Side-chain changes in a minibinder against a bacterial SPOR domain-containing protein

The target is a bacterial SPOR domain-containing protein, modelled with this sequence: MNSSQISEKLTAEGCSPENFVVNGHGSDVYSLRESGGTWSVFYTERGVDEPPIFSSRSEEEACQFFYDFIMRMEHWHIVGFYKEKAAAEAMESRLASVGIKAIRNDIPAYHTRNDTRYRVFVVGKDIFKFKQAFGEPQVAYA

The starting minibinder is: QSFRPIVRQQLRQSGLADVYDRLLFRRRGDRVYLRDPEDPEARLVVDLRTEMIVDDPSYSDALFQ

Folding the sequences together gives this model.
Amino acid sequence: MNSSQISEKLTAEGCSPENFVVNGHGSDVYSLRESGGTWSVFYTERGVDEPPIFSSRSEEEACQFFYDFIMRMEHWHIVGFYKEKAAAEAMESRLASVGIKAIRNDIPAYHTRNDTRYRVFVVGKDIFKFKQAFGEPQVAYA
Amino acid sequence: QSFRPIVRQQLRQSGLADVYDRLLFRRRGDRVYLRDPEDPEARLVVDLRTEMIVDDPSYSDALFQ
Repeated sequence: MNSSQISEKLTAEGCSPENFVVNGHGSDVYSLRESGGTWSVFYTERGVDEPPIFSSRSEEEACQFFYDFIMRMEHWHIVGFYKEKAAAEAMESRLASVGIKAIRNDIPAYHTRNDTRYRVFVVGKDIFKFKQAFGEPQVAYA
Repeated sequence: QSFRPIVRQQLRQSGLADVYDRLLFRRRGDRVYLRDPEDPEARLVVDLRTEMIVDDPSYSDALFQ
């Protein structure tokens, strides 16, 4: 595969577009970028590119490495962020009704001790099943 | 590879992308403890094995002395 195909292929596999960029600029993402005939895979943190984790003069080799690398990640897509446990349970029930396995993660509120926020995720290609059944995720972080 | 991509993703998925740059991090084993110098009530912990925010009752200010 080549660099013009790889973003579409990764997206079709249910990878989160927030986790990668190809020949572009991003902050806090994994990148595949060509420069001077060399293809490099690296992470950018706070706008600073880290040393490459892979480099090759072969576009095909670098694209295959990047594809395999991104595919090894778990791609959790947030579909709900709630202040009320009952709302998270309701989302879990909606997901179950269409055969989607929910991942639930209850966390403290950032600014308030002893206050809980309830996160609900779907994994990988289940984001497409979610969108087919319910449309785009509506997530409010308030 | 740095633990920071995991932490950054967890903050992004909690609506906290804007605080990332000011946070202090302390790693102990497979957990990263986060301190916000501007918000002493903020006590987040990321478990690197599960790659998720977790509740950790052992969080203490001594981790950042």

All structures and outcomes described here are computed predictions, with no binding measured.

1. The first round makes the change T50->F in a binder loop, and it is predicted to be harmless. Threonine only grazes target W76, and phenylalanine does no more despite its large ring. The starting design remains the reference, the best design so far.

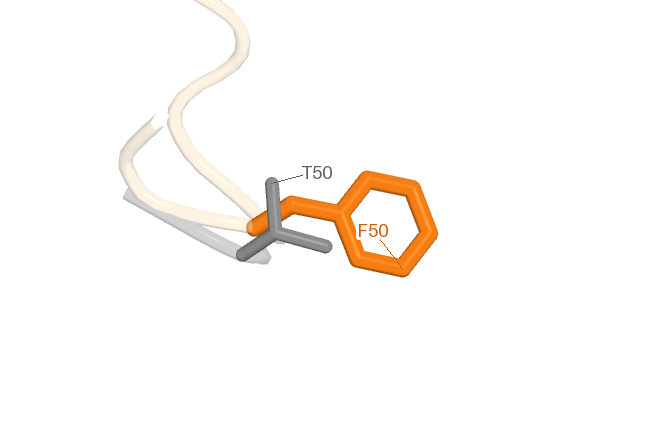
The site of T50->F, with the old side chain in gray and the new in orange; target residues, blue in close-ups, are too distant to appear here. Each close-up shows one of several predicted models, with close polar atoms joined by dashes; some don't hold up in repeat predictions, and the text doesn't count them.

2. A42->I, also in a loop, underperforms in silico. Alanine rests against target Y110, whereas isoleucine merely brushes target H111, and binder D36 loses its hydrogen bond and packing with Y110. Although contacts form elsewhere, the branched side chain may be too bulky to keep this loop seated on the tyrosine.

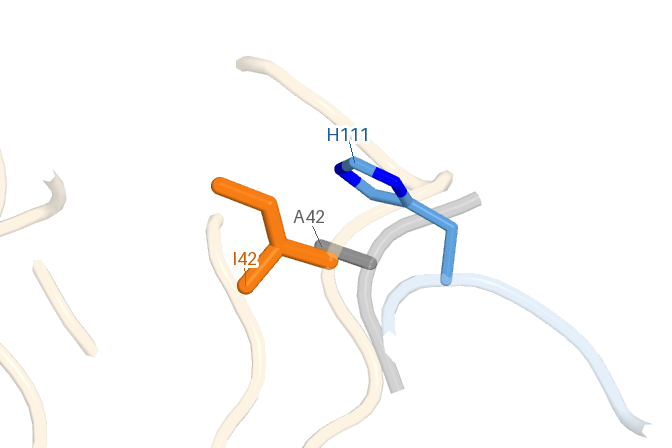
A42->I near target H111, with the old binder superposed on the new pose.

3. In the binder's fourth strand, M52->R makes no appreciable difference to the prediction. Arginine lies against target W76 and N105 as methionine does, presumably using its long aliphatic stem. The reference keeps methionine.

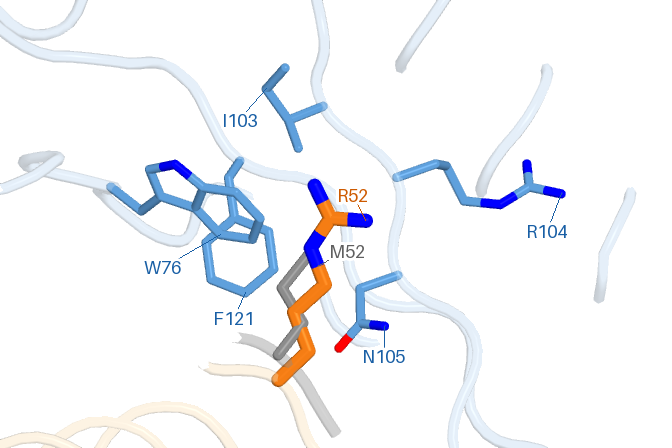
M52->R among target W76, I103, R104, N105 and F121.

4. The pair A42->G/M52->R comes out level with the reference and is not retained. Without the alanine methyl group, the binder loop makes only glancing contact with target Y110 at this position, while arginine keeps its packing and adds a salt bridge to target E74. Loss and gain may cancel, or both may be minor.

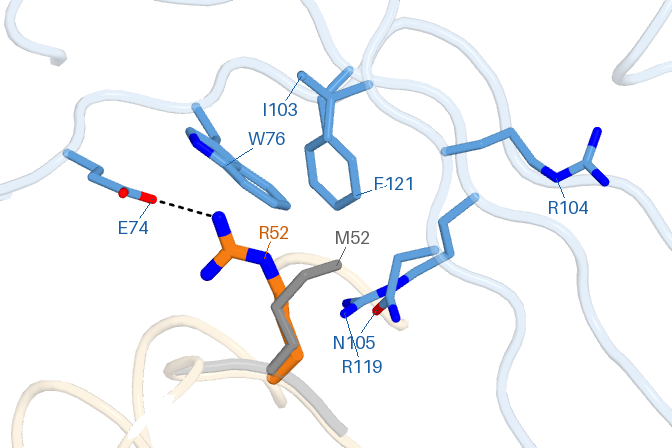
M52->R in the paired variant, with target E74, W76, I103, R104, N105, R119 and F121.

5. Q13->L, in the binder's first helix, is expected to help. Glutamine packs against target I78 and F121 and hydrogen-bonds to the backbone of target W76, while its own backbone bonds to target R119. Leucine gives up these bonds but packs against W76 as well as I78 and F121. This hydrophobic patch appears to prefer a nonpolar partner, and L13 enters the reference.

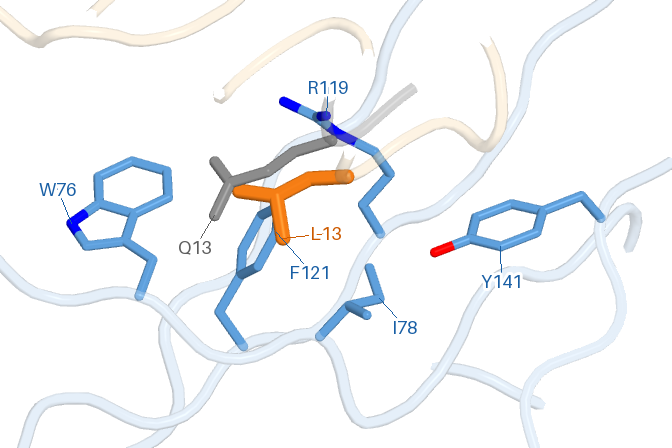
Q13->L with target W76, I78, R119, F121 and Y141.

6. At the adjacent helix position, the predicted effect of R12->Y is neutral. Tyrosine still leans on target E18 but cannot reproduce arginine's salt bridge. New contacts, including a hydrogen bond from binder R8 to the E18 backbone, may compensate. The reference keeps R12.

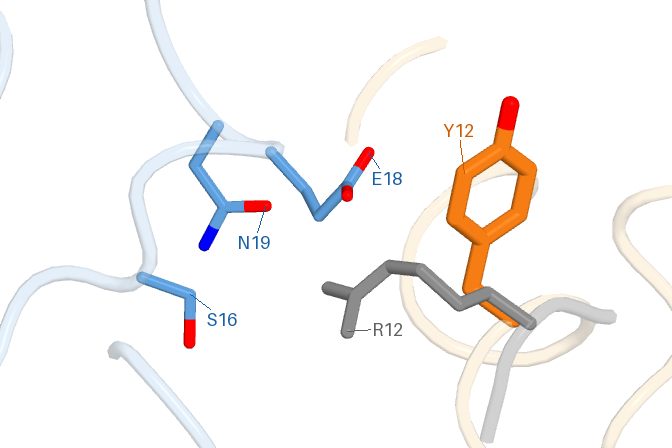
R12->Y beside target S16, E18 and N19.

7. The loop change R43->D is predicted to be harmful and is dropped. Arginine sits near the similarly charged target R113, whereas aspartate packs against it and forms a salt bridge. That exchange would ordinarily be favorable, so the contacts do not explain the result.

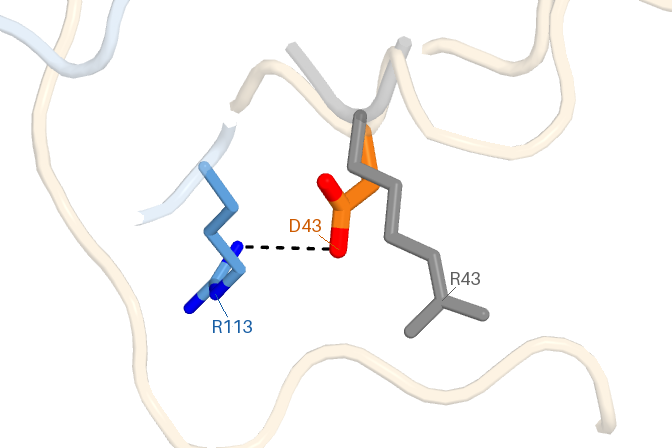
R43->D next to target R113.

8. D36->W, in a binder loop, is expected neither to help nor to hurt. Aspartate packs against target Y110 and hydrogen-bonds to it, while tryptophan finds no lasting partner. Elsewhere, binder D39 loses its hydrogen bond to target H111, and binder R8 gains salt bridges to target D28 and E45, possibly offsetting the losses. D36 stays.

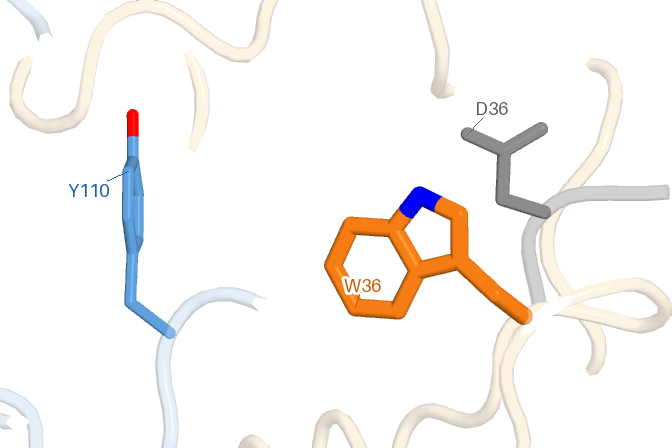
D36->W with target Y110.

9. For the loop changes D36->T/E41->D, the predicted effect is strongly negative, and neither is kept. Threonine loses the hydrogen bond to target Y110 and hardly reaches that residue, while position 41 only skims the same target loop with either side chain. Binder D55 also parts from target P108. Since round 8 tolerates losing the Y110 bond, that loss alone is an unlikely explanation, and neither change can be singled out.

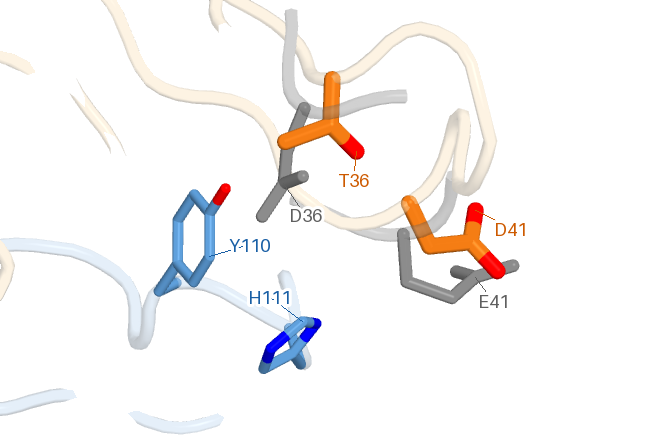
D36->T/E41->D near target Y110 and H111.

10. S2->D, just before the binder's first helix, comes out ahead in the prediction. Serine has no stable contact, but aspartate packs against target Y30 and hydrogen-bonds to it, a natural pairing for a carboxylate and a tyrosine hydroxyl. Binder R4 also moves away from the like-charged target R46, packing against target Y43 and forming a salt bridge with target E50. The N terminus seems better anchored, and D2 is carried forward.

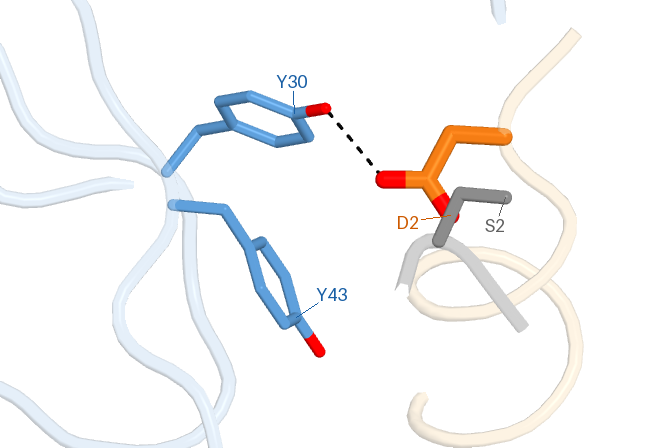
S2->D beside target Y30 and Y43.

11. Applied to the reference carrying D2 and L13, M52->R is expected to hurt. Both side chains contact target W76 and N105, just as in round 3, which leaves the different outcome unexplained. Methionine stays; a change tolerated in one background need not be tolerated in another.

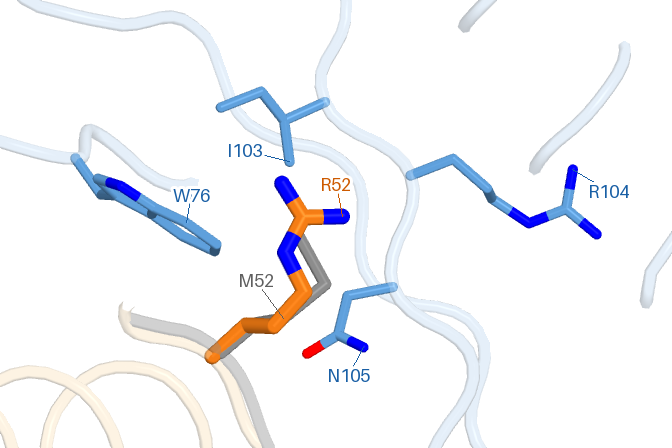
M52->R with target W76, I103, R104 and N105.

12. L13->V comes out behind in the prediction, so leucine remains. Valine keeps the packing against target F121 but loses W76 and I78, and its backbone gains a hydrogen bond to target Y141. Taken with round 5, this suggests that the helix needs both nonpolar character and sufficient reach here.

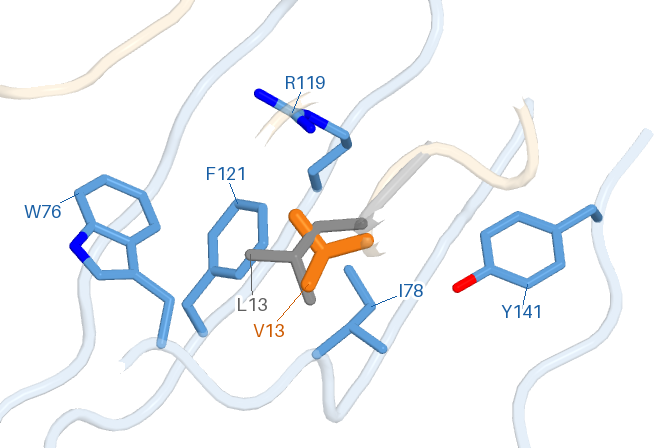
L13->V among target W76, I78, R119, F121 and Y141.

13. With the loop change L23->D, the design performs much like the reference in silico. The backbone hydrogen bond from this position to target R46 disappears and the binder shifts, separating its D2 from target Y30 while its R4 and R8 settle against target E45. The altered pose seems to trade one set of contacts for another, and the change is not adopted.

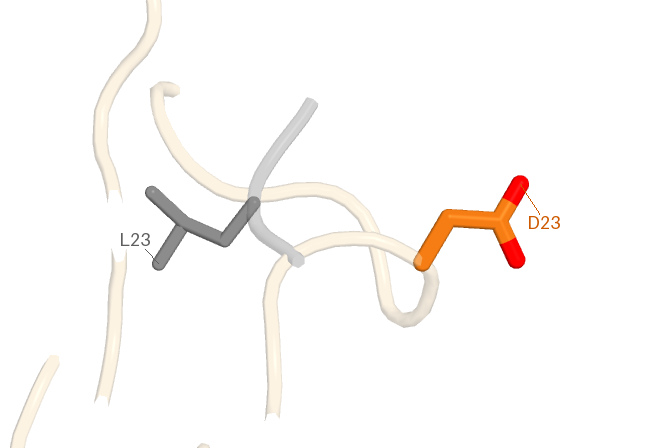
L23->D, with the old binder superposed on the new pose and no target residue near enough to draw.

14. R43->Y is predicted to be harmless but brings no advantage. Tyrosine removes the like-charge pairing with target R113, hydrogen-bonds to that residue and packs against target P108, while its backbone bonds to that of target Y110. As in round 7, apparently better contacts at this loop position yield no gain, and R43 stays.

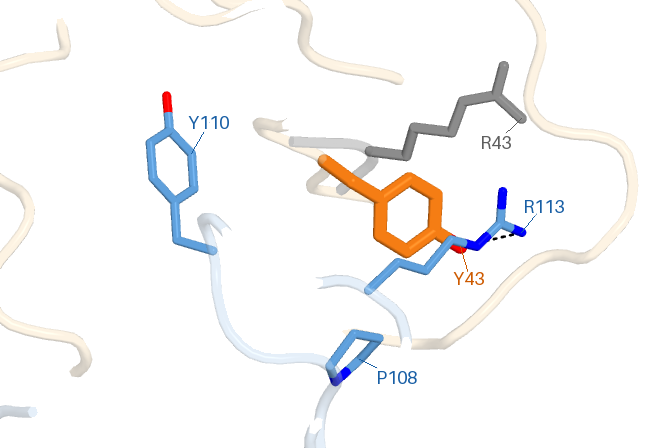
R43->Y with target P108, Y110 and R113.

15. D39->E/E51->D outperforms the reference in silico, and both changes are kept. In the binder loop, the longer glutamate exchanges a hydrogen bond to target H111 for packing against Y110 and H111. In the fourth strand, the shorter aspartate rests on target W76 instead of E74, though it remains near that residue's negative charge. With charges conserved, better fit is a plausible cause, but the two contributions cannot be separated.

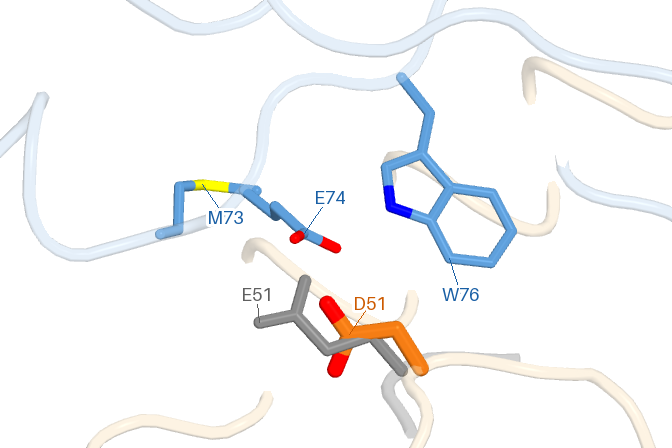
E51->D beside target M73, E74 and W76.

16. D51->N leaves the prediction essentially unchanged. Asparagine preserves the strand's packing against target W76 and removes the like charge near target E74, suggesting that this repulsion costs little. The reference keeps D51.

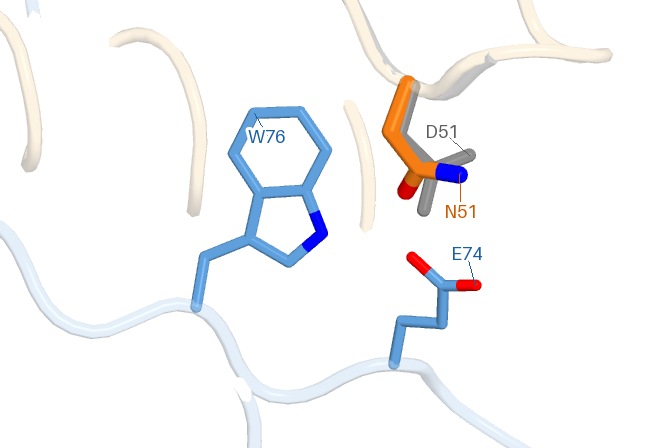
D51->N with target E74 and W76.

The best design overall carries S2->D/Q13->L/D39->E/E51->D. It comes out far ahead of the start in the prediction and has a confidently modelled interface. Its sequence is: QDFRPIVRQQLRLSGLADVYDRLLFRRRGDRVYLRDPEEPEARLVVDLRTDMIVDDPSYSDALFQ

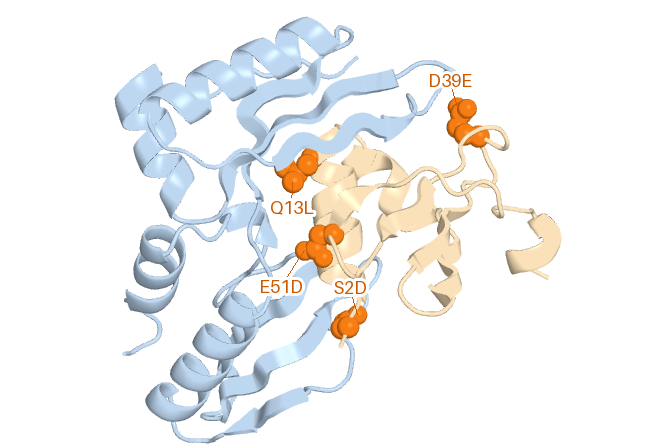
The whole final complex, with the target in pale blue, the binder in pale orange and the side chains that differ from the start as orange spheres.

Against this target, the predictions favor a nonpolar side chain at binder position 13 that is long enough to span target W76, I78 and F121, with leucine preferred to glutamine or valine. At position 2 they favor a hydrogen-bonding partner for target Y30, such as aspartate. E39 and D51 are favored as a pair, the former lying against target Y110 and H111, the latter against W76. The modelled interface also rests on polar residues of the binder's first helix, on binder M52 and I53 along target N105, and on binder L16, V19, D36, A42 and L44 around target Y110, although most of these positions are not varied here.

The predictions argue against a bulky branched residue at binder position 42, against combining T36 with D41, and against arginine at position 52 once D2 and L13 are present. They also give little reward for simply removing like charges: neutralizing binder position 43 or 51 brings no gain, and aspartate at 43 is disfavored despite its salt bridge.